User: How does this minibinder sit on its target, a phage tail assembly protein from Phaeobacter?

Target: MDLPITVPLKRSVIHDGKTYDALTLDEPCLDDQIAYQELLETVTLVPSPESDGGEPLTSARDAMLVTRFWISRLAGVPEAVAGKLKSEDQAEVTRVLDRLWGAVDPDPAGNDEAA

Starting design: SRLFNWIKNEFGMSEKDARAGLRAVRYMAREVLGLPLIPDEEAEEEELEELDALIESRYKELKPFIYSYAFVFRQFRRERRRQRRQQ

A model of the two together, with the target as the first chain:
């Protein structure tokens, strides 16, 4: 995946008199990672009830807050812009965000292996 | 199930990850739809199938939550695997 990635929006966002027709996502900087650790102090993790091998869960609200945070940081836009994305654009931007995250923080994948 | 296969293919997950992802999506859907937060192992199979069908029927409403949950789930999964290796 080549960075940065521009995601065109189907529904433009207007904030503070500025119109956003697309979001351009790039890799996080150190300050983004520090801010993320601070955000995690407010997120509630709920361990998966599956036999201890499951992933921790978080509330739907907290998951949306983390997503809005990363859209804002990686696109370099205010969180208000990220929070105004309409449903289809939010889903597409988040899908691209997930792929970008895999590129910048590769998982040594026991589960996605090329077996 | 259709939902399991959709999660696996849409997010490029292994079978193991997709099973864990399906649990996360079910947990999120219960929360968003105001249903009892019952662990999947405490629910009967028919109840889980009905929940999956409900999620599919309400997909337009749930879509932004599903994508956000899948993204966050994978971040936490990566961190969890790193911690296990350090132990």
């Amino acid at each position: 995946m080549d960075l940065p990635i521009t995601v065109p929006l189907k529904r433009s966002v207007i904030h503070d008199g500025k119109t956003y027709d697309a979001l351009t996502l790039d890799e996080p900087c150190l300050d983004d990672q520090i801010a993320y650790q601070e955000l995690l102090e407010t997120v509630t993790l709920v361990p998966s009830p599956e036999s201890d091998g499951g992933e921790p869960l978080t509330s739907a609200r907290d998951a949306m807050l983390v997503t809005r945070f990363w859209i804002s940081r990686l696109a370099g836009v205010p969180e208000a812009v990220a929070g105004k994305l309409k449903s289809e654009d939010q889903a597409e931007v988040t899908r691209v965000l997930d792929r970008l995250w895999g590129a910048v923080d590769p998982d040594p994948a026991g589960n996605d292996e090329a077996a | 199930s259709r939902l399991f296969n959709w999660i696996k293919n849409e997010f490029g997950m292994s079978e193991k990850d997709a099973r864990a992802g399906l649990r996360a999506v079910r947990y999120m859907a219960r929360e968003v739809l105001g249903l009892p937060l019952i662990p999947d192992e405490e629910a009967e199979e028919e109840e889980l199938e009905e929940l999956d069908a409900l999620i599919e029927s309400r997909y337009k409403e749930l879509k932004p939550f599903i994508y956000s949950y899948a993204f966050v789930f994978r971040q936490f999964r990566r961190e969890r695997r790193r911690q296990r290796r350090q132990q």

Expert: Mainly through its third helix. Binder F65, Y67, F71, V72 and F76 lie against the target's helices and an adjoining loop, while arginines pair with acidic residues. The second helix adds contacts around target E50 and L57. All structures and binding outcomes here are computed, not measured.

User: Is the candidate with S68→A, Y69→P and R74→Q a poorer binder than the start?

Expert: Yes, it is predicted to be far poorer, with no reliable placement. Originally, binder S68 and Y69 hydrogen-bond to target T67 and T58, and binder R74 pairs with target D98. Proline may disrupt the helix, though its effect isn't isolated.

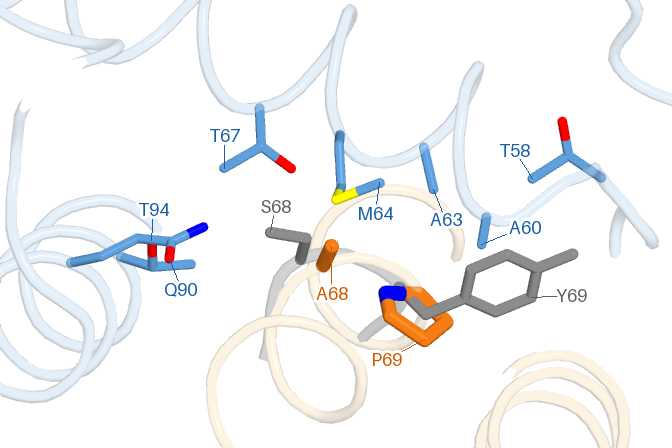
S68→A and Y69→P near target T58 and T67, with old side chains gray, new ones orange and target residues blue. Throughout, dashed lines are the polar contacts of just the one model drawn; a bond that most other predictions lack is treated as absent in the text.

User: What happens to binding with R82→M?

Expert: Predicted binding stays put, so the start is retained. Methionine gives up a salt bridge to target D105 and finds no lasting partner, suggesting that bridge is dispensable.

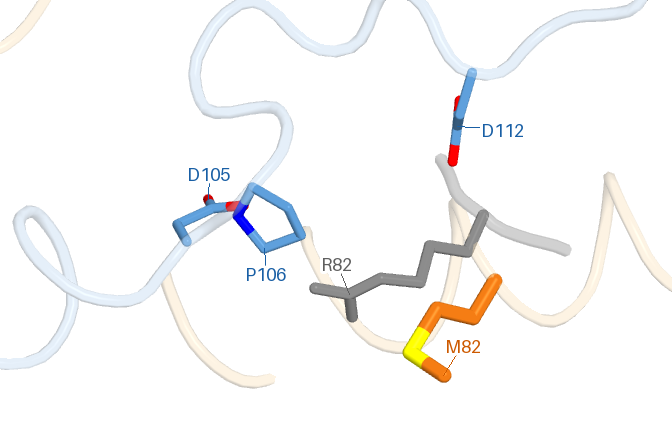
R82→M beside target D105 and P106.

User: Suppose F65→Y, F73→Y and F76→I were introduced. What would happen?

Expert: Little change is expected, and they aren't kept. The binder shifts: position 65 still touches target A60 and M64, 73 moves from target E55 to P49, and 76 keeps target L45 but trades L40 and T58 for P47.

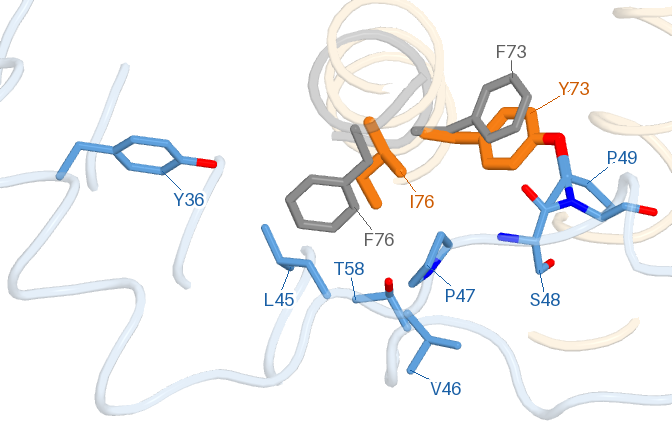
F76→I and F73→Y near target L45, P47 and P49.

User: Do K63→F and Y67→S make a poorer binder?

Expert: Yes, predicted binding is weaker, and the placement is uncertain. Both original residues touch target A91, and the tyrosine also covers target T94 and R95, a surface serine is probably too small to span.

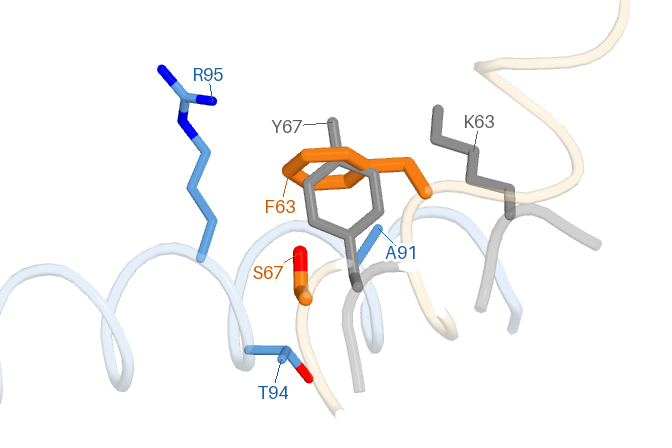
Y67→S and K63→F beside target A91, T94 and R95.

User: What happens with R23→N, F71→Y and R80→A?

Expert: Computed binding decreases, and the new contacts are unclear. The arginines that meet target E50 and G54 are gone, and a hydroxyl joins the ring that sits among target W70, L97 and W101. Any of these could hurt.

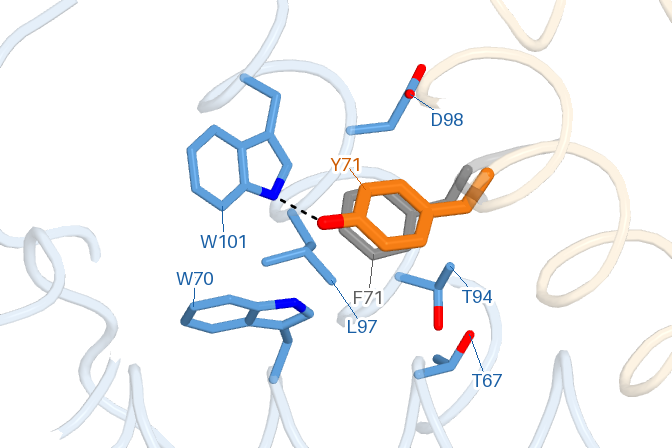
F71→Y among target W70, L97 and W101.

User: Suppose the substitutions were F65→Y, F71→M and R77→N?

Expert: Binding is predicted to weaken, with no dependable bound arrangement. Methionine may fit the patch around target L97 less well than a flat ring, while asparagine cannot keep the salt bridge to target E55.

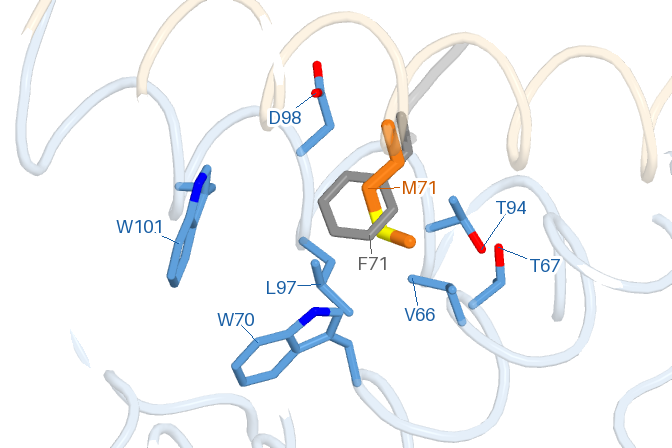
F71→M among target W70, L97 and W101.

User: Is the candidate with R23→V and Y69→Q a poorer binder?

Expert: No, it is predicted to be far better and becomes the best design so far. Valine touches target E50 without the former salt bridge. Glutamine keeps the hydrogen bond to target T58's backbone but drops tyrosine's packing, and binder M28 now reaches target A60. Removing the ring may let the binder settle better, though neither substitution is tested alone.

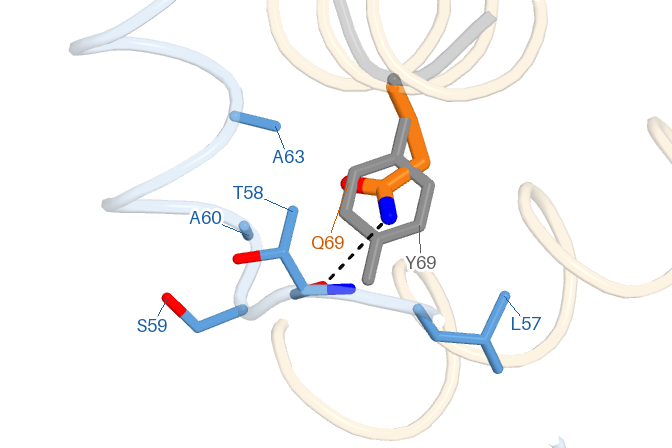
Y69→Q near target T58, A60 and A63.

User: On that design, what happens with V23→T, R74→Y and R80→K?

Expert: Modelled binding decreases. Threonine still touches target E50, but tyrosine only grazes target D98, and lysine lies against target G54 and E55 without a salt bridge. Losing both arginines' charge pairs plausibly matters.

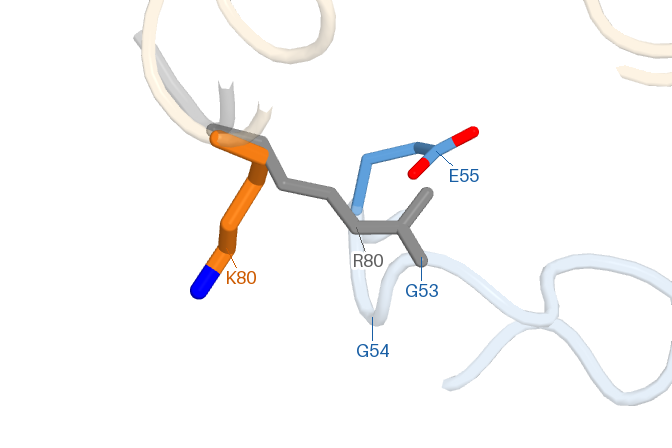
R80→K beside target G54 and E55.

User: Suppose E31→M, P64→N and R80→K went in instead?

Expert: Binding is expected to weaken greatly, and the placement becomes unreliable. Methionine's side chain cannot replace glutamate's hydrogen bond to target A60's backbone. The proline only brushes the target but may shape the helix, and the salt bridge to target E55 is also at risk.

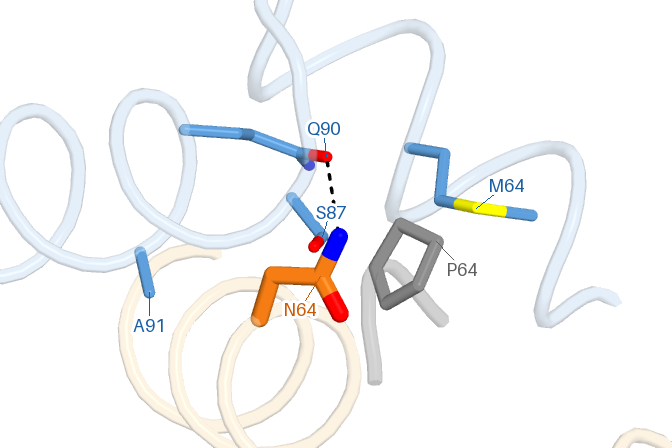
P64→N near target M64, S87 and Q90.

User: Is the Q75→L candidate poorer than the best design so far?

Expert: No, it is a better binder in the prediction, and is carried forward. Glutamine hydrogen-bonds to target W70 and touches target W101; leucine rests against target Y36 and W101. These aromatic surroundings apparently suit a nonpolar side chain.

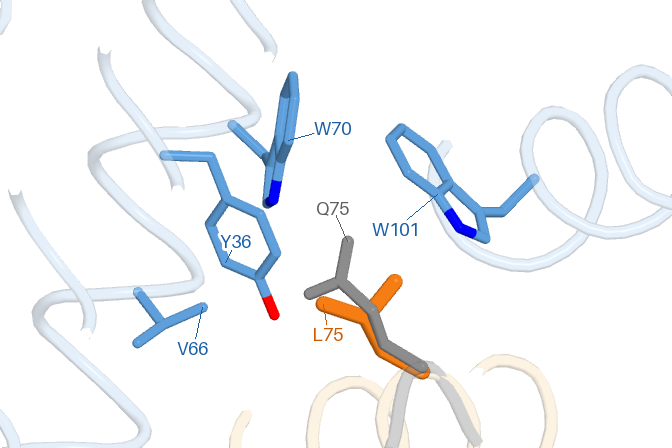
Q75→L among target Y36, W70 and W101.

User: What happens on adding F65→Y and F76→L?

Expert: Predicted binding holds steady, and neither is kept. Tyrosine preserves the contacts with target A60 and M64, while leucine retains target L45 but loses L40. Position 76 seems to tolerate several hydrophobic shapes.

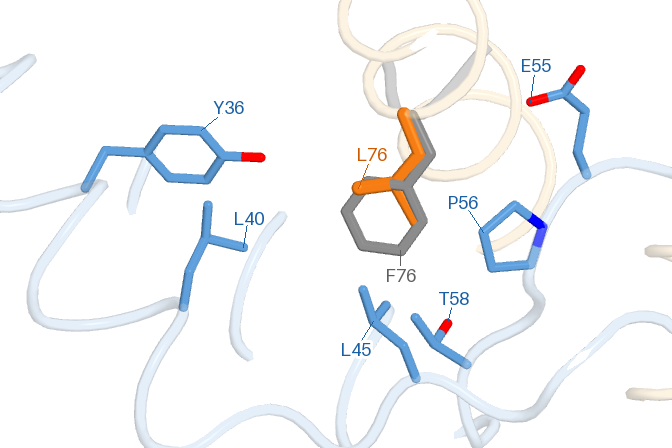
F76→L near target L40 and L45.

User: Suppose the first helix took E10→D and F11→S?

Expert: Binding is predicted to fall sharply. Position 10 exchanges packing against target R95 for a backbone hydrogen bond, and serine hardly reaches target D98, where the phenyl ring rests. The shorter side chains probably leave this edge poorly covered.

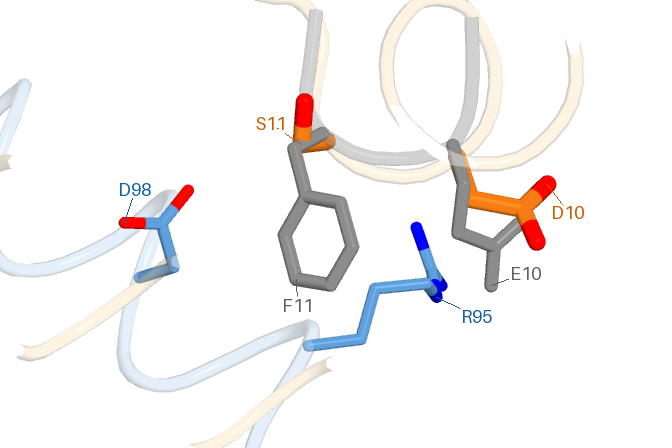
E10→D and F11→S beside target R95 and D98.

User: Do G12→K, E31→Q and F73→H give a poorer binder?

Expert: No, predicted binding improves, making this the best design so far. Direct contacts don't explain it: loop position 12 has no stable partner, 31 keeps target S59 and A60, and 73 keeps target E55. Added positive net charge may suit this acidic target, and binder D40 and E41 no longer crowd the like-charged target E50.

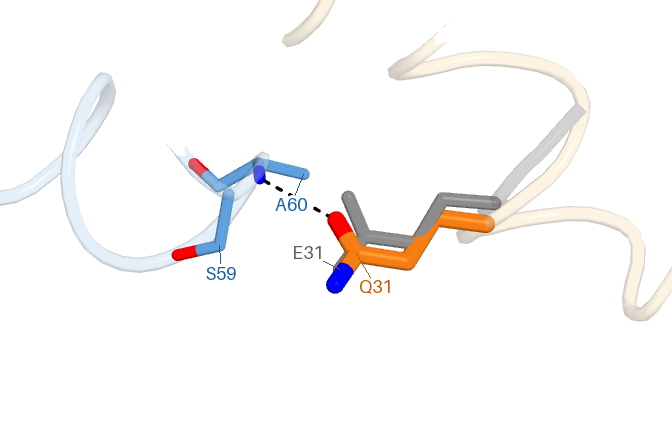
E31→Q beside target S59 and A60.

User: From there, what happens with S14→N and Y67→W?

Expert: Computed binding decreases. Loop position 14 makes no lasting contact either way. Tryptophan keeps target A91 and T94 and gains R95, which binder E10 stops packing against, so the larger ring may displace a useful neighbour.

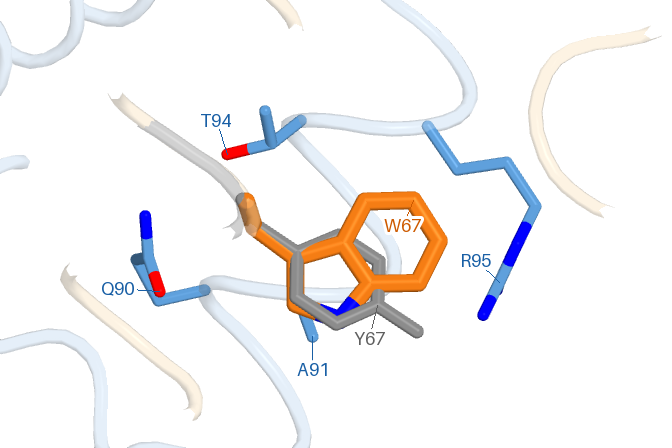
Y67→W against target A91, T94 and R95.

User: Suppose E41→Y, V72→L and R85→E were introduced?

Expert: Much weaker binding is expected. Loop position 41 loses its hydrogen bond to target S51, and charge reversal at 85 breaks the salt bridge to target D107. Leucine adds target T58 to valine's contacts with target A63 and V66, possibly crowding the site. Their effects can't be separated.

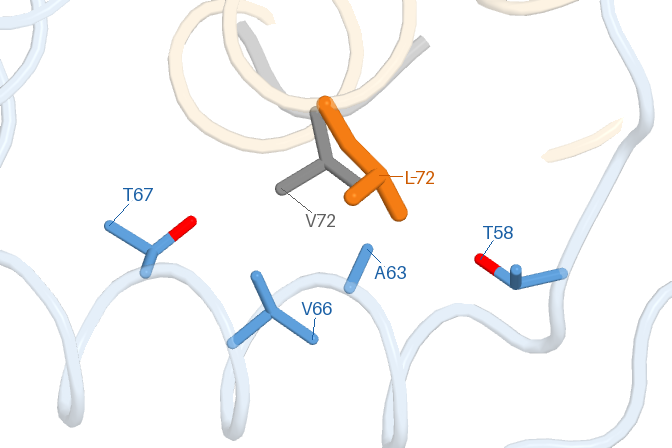
V72→L near target T58, A63 and V66.

User: Is the candidate with F11→H and F65→L a poorer binder?

Expert: Yes, far poorer by prediction. Histidine only skims target D98, and leucine keeps target M64 but loses A60. The phenyl rings probably cover these surfaces more fully.

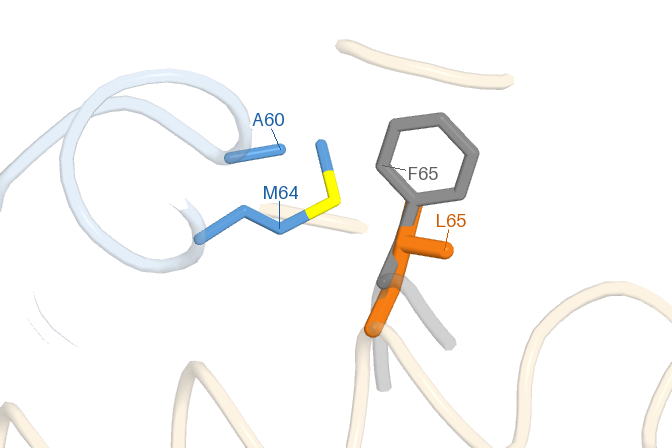
F65→L beside target A60 and M64.

User: What happens with Y27→H, F71→Y and R84→W?

Expert: Modelled binding drops steeply. Histidine keeps target L57 but loses T58, and position 84 loses a faint contact with target E55. Position 71 keeps its partners, including target L97, but burying a hydroxyl may be costly. That would fit both candidates with F71→Y, though neither isolates it.

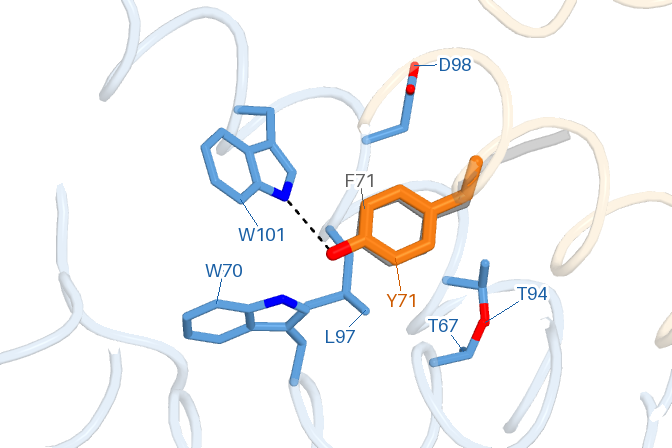
F71→Y among target T67, T94, L97 and D98.

User: Which design is best overall?

Expert: The one carrying G12→K, R23→V, E31→Q, Y69→Q, F73→H and Q75→L. Its interface is confidently modelled, and it is predicted to bind far better than the start.

Final design: SRLFNWIKNEFKMSEKDARAGLVAVRYMARQVLGLPLIPDEEAEEEELEELDALIESRYKELKPFIYSQAFVHRLFRRERRRQRRQQ

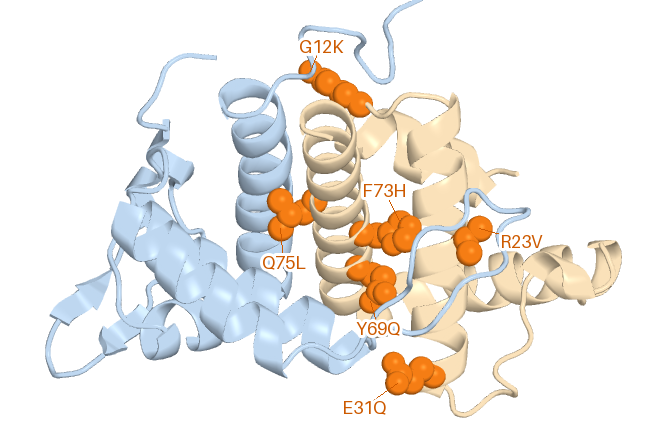
The final complex, with the target pale blue, the binder pale orange and side chains that differ from the start as orange spheres.

User: So what does this target want from a binder?

Expert: The predictions favor a hydrophobic face on the third helix: phenylalanine at 71 against target L97, compact valine at 72 against target A63 and V66, and leucine at 75 against target W101, the only improvement traced to one substitution. Position 65 accepts phenylalanine or tyrosine, and 76 accepts phenylalanine, leucine or isoleucine.

Around that face, they favor the rings of binder F11, Y27 and Y67, glutamines at 31 and 69 to hydrogen-bond with the target's backbone, and arginines at 74, 77, 80 and 85 facing target D98, E55 and D107.

They argue against proline in the middle of the binding helix, replacing F71, shrinking the flanking rings, tryptophan at 67 and an acid at 85. Those cautions are inferences, since each comes from candidates with several substitutions.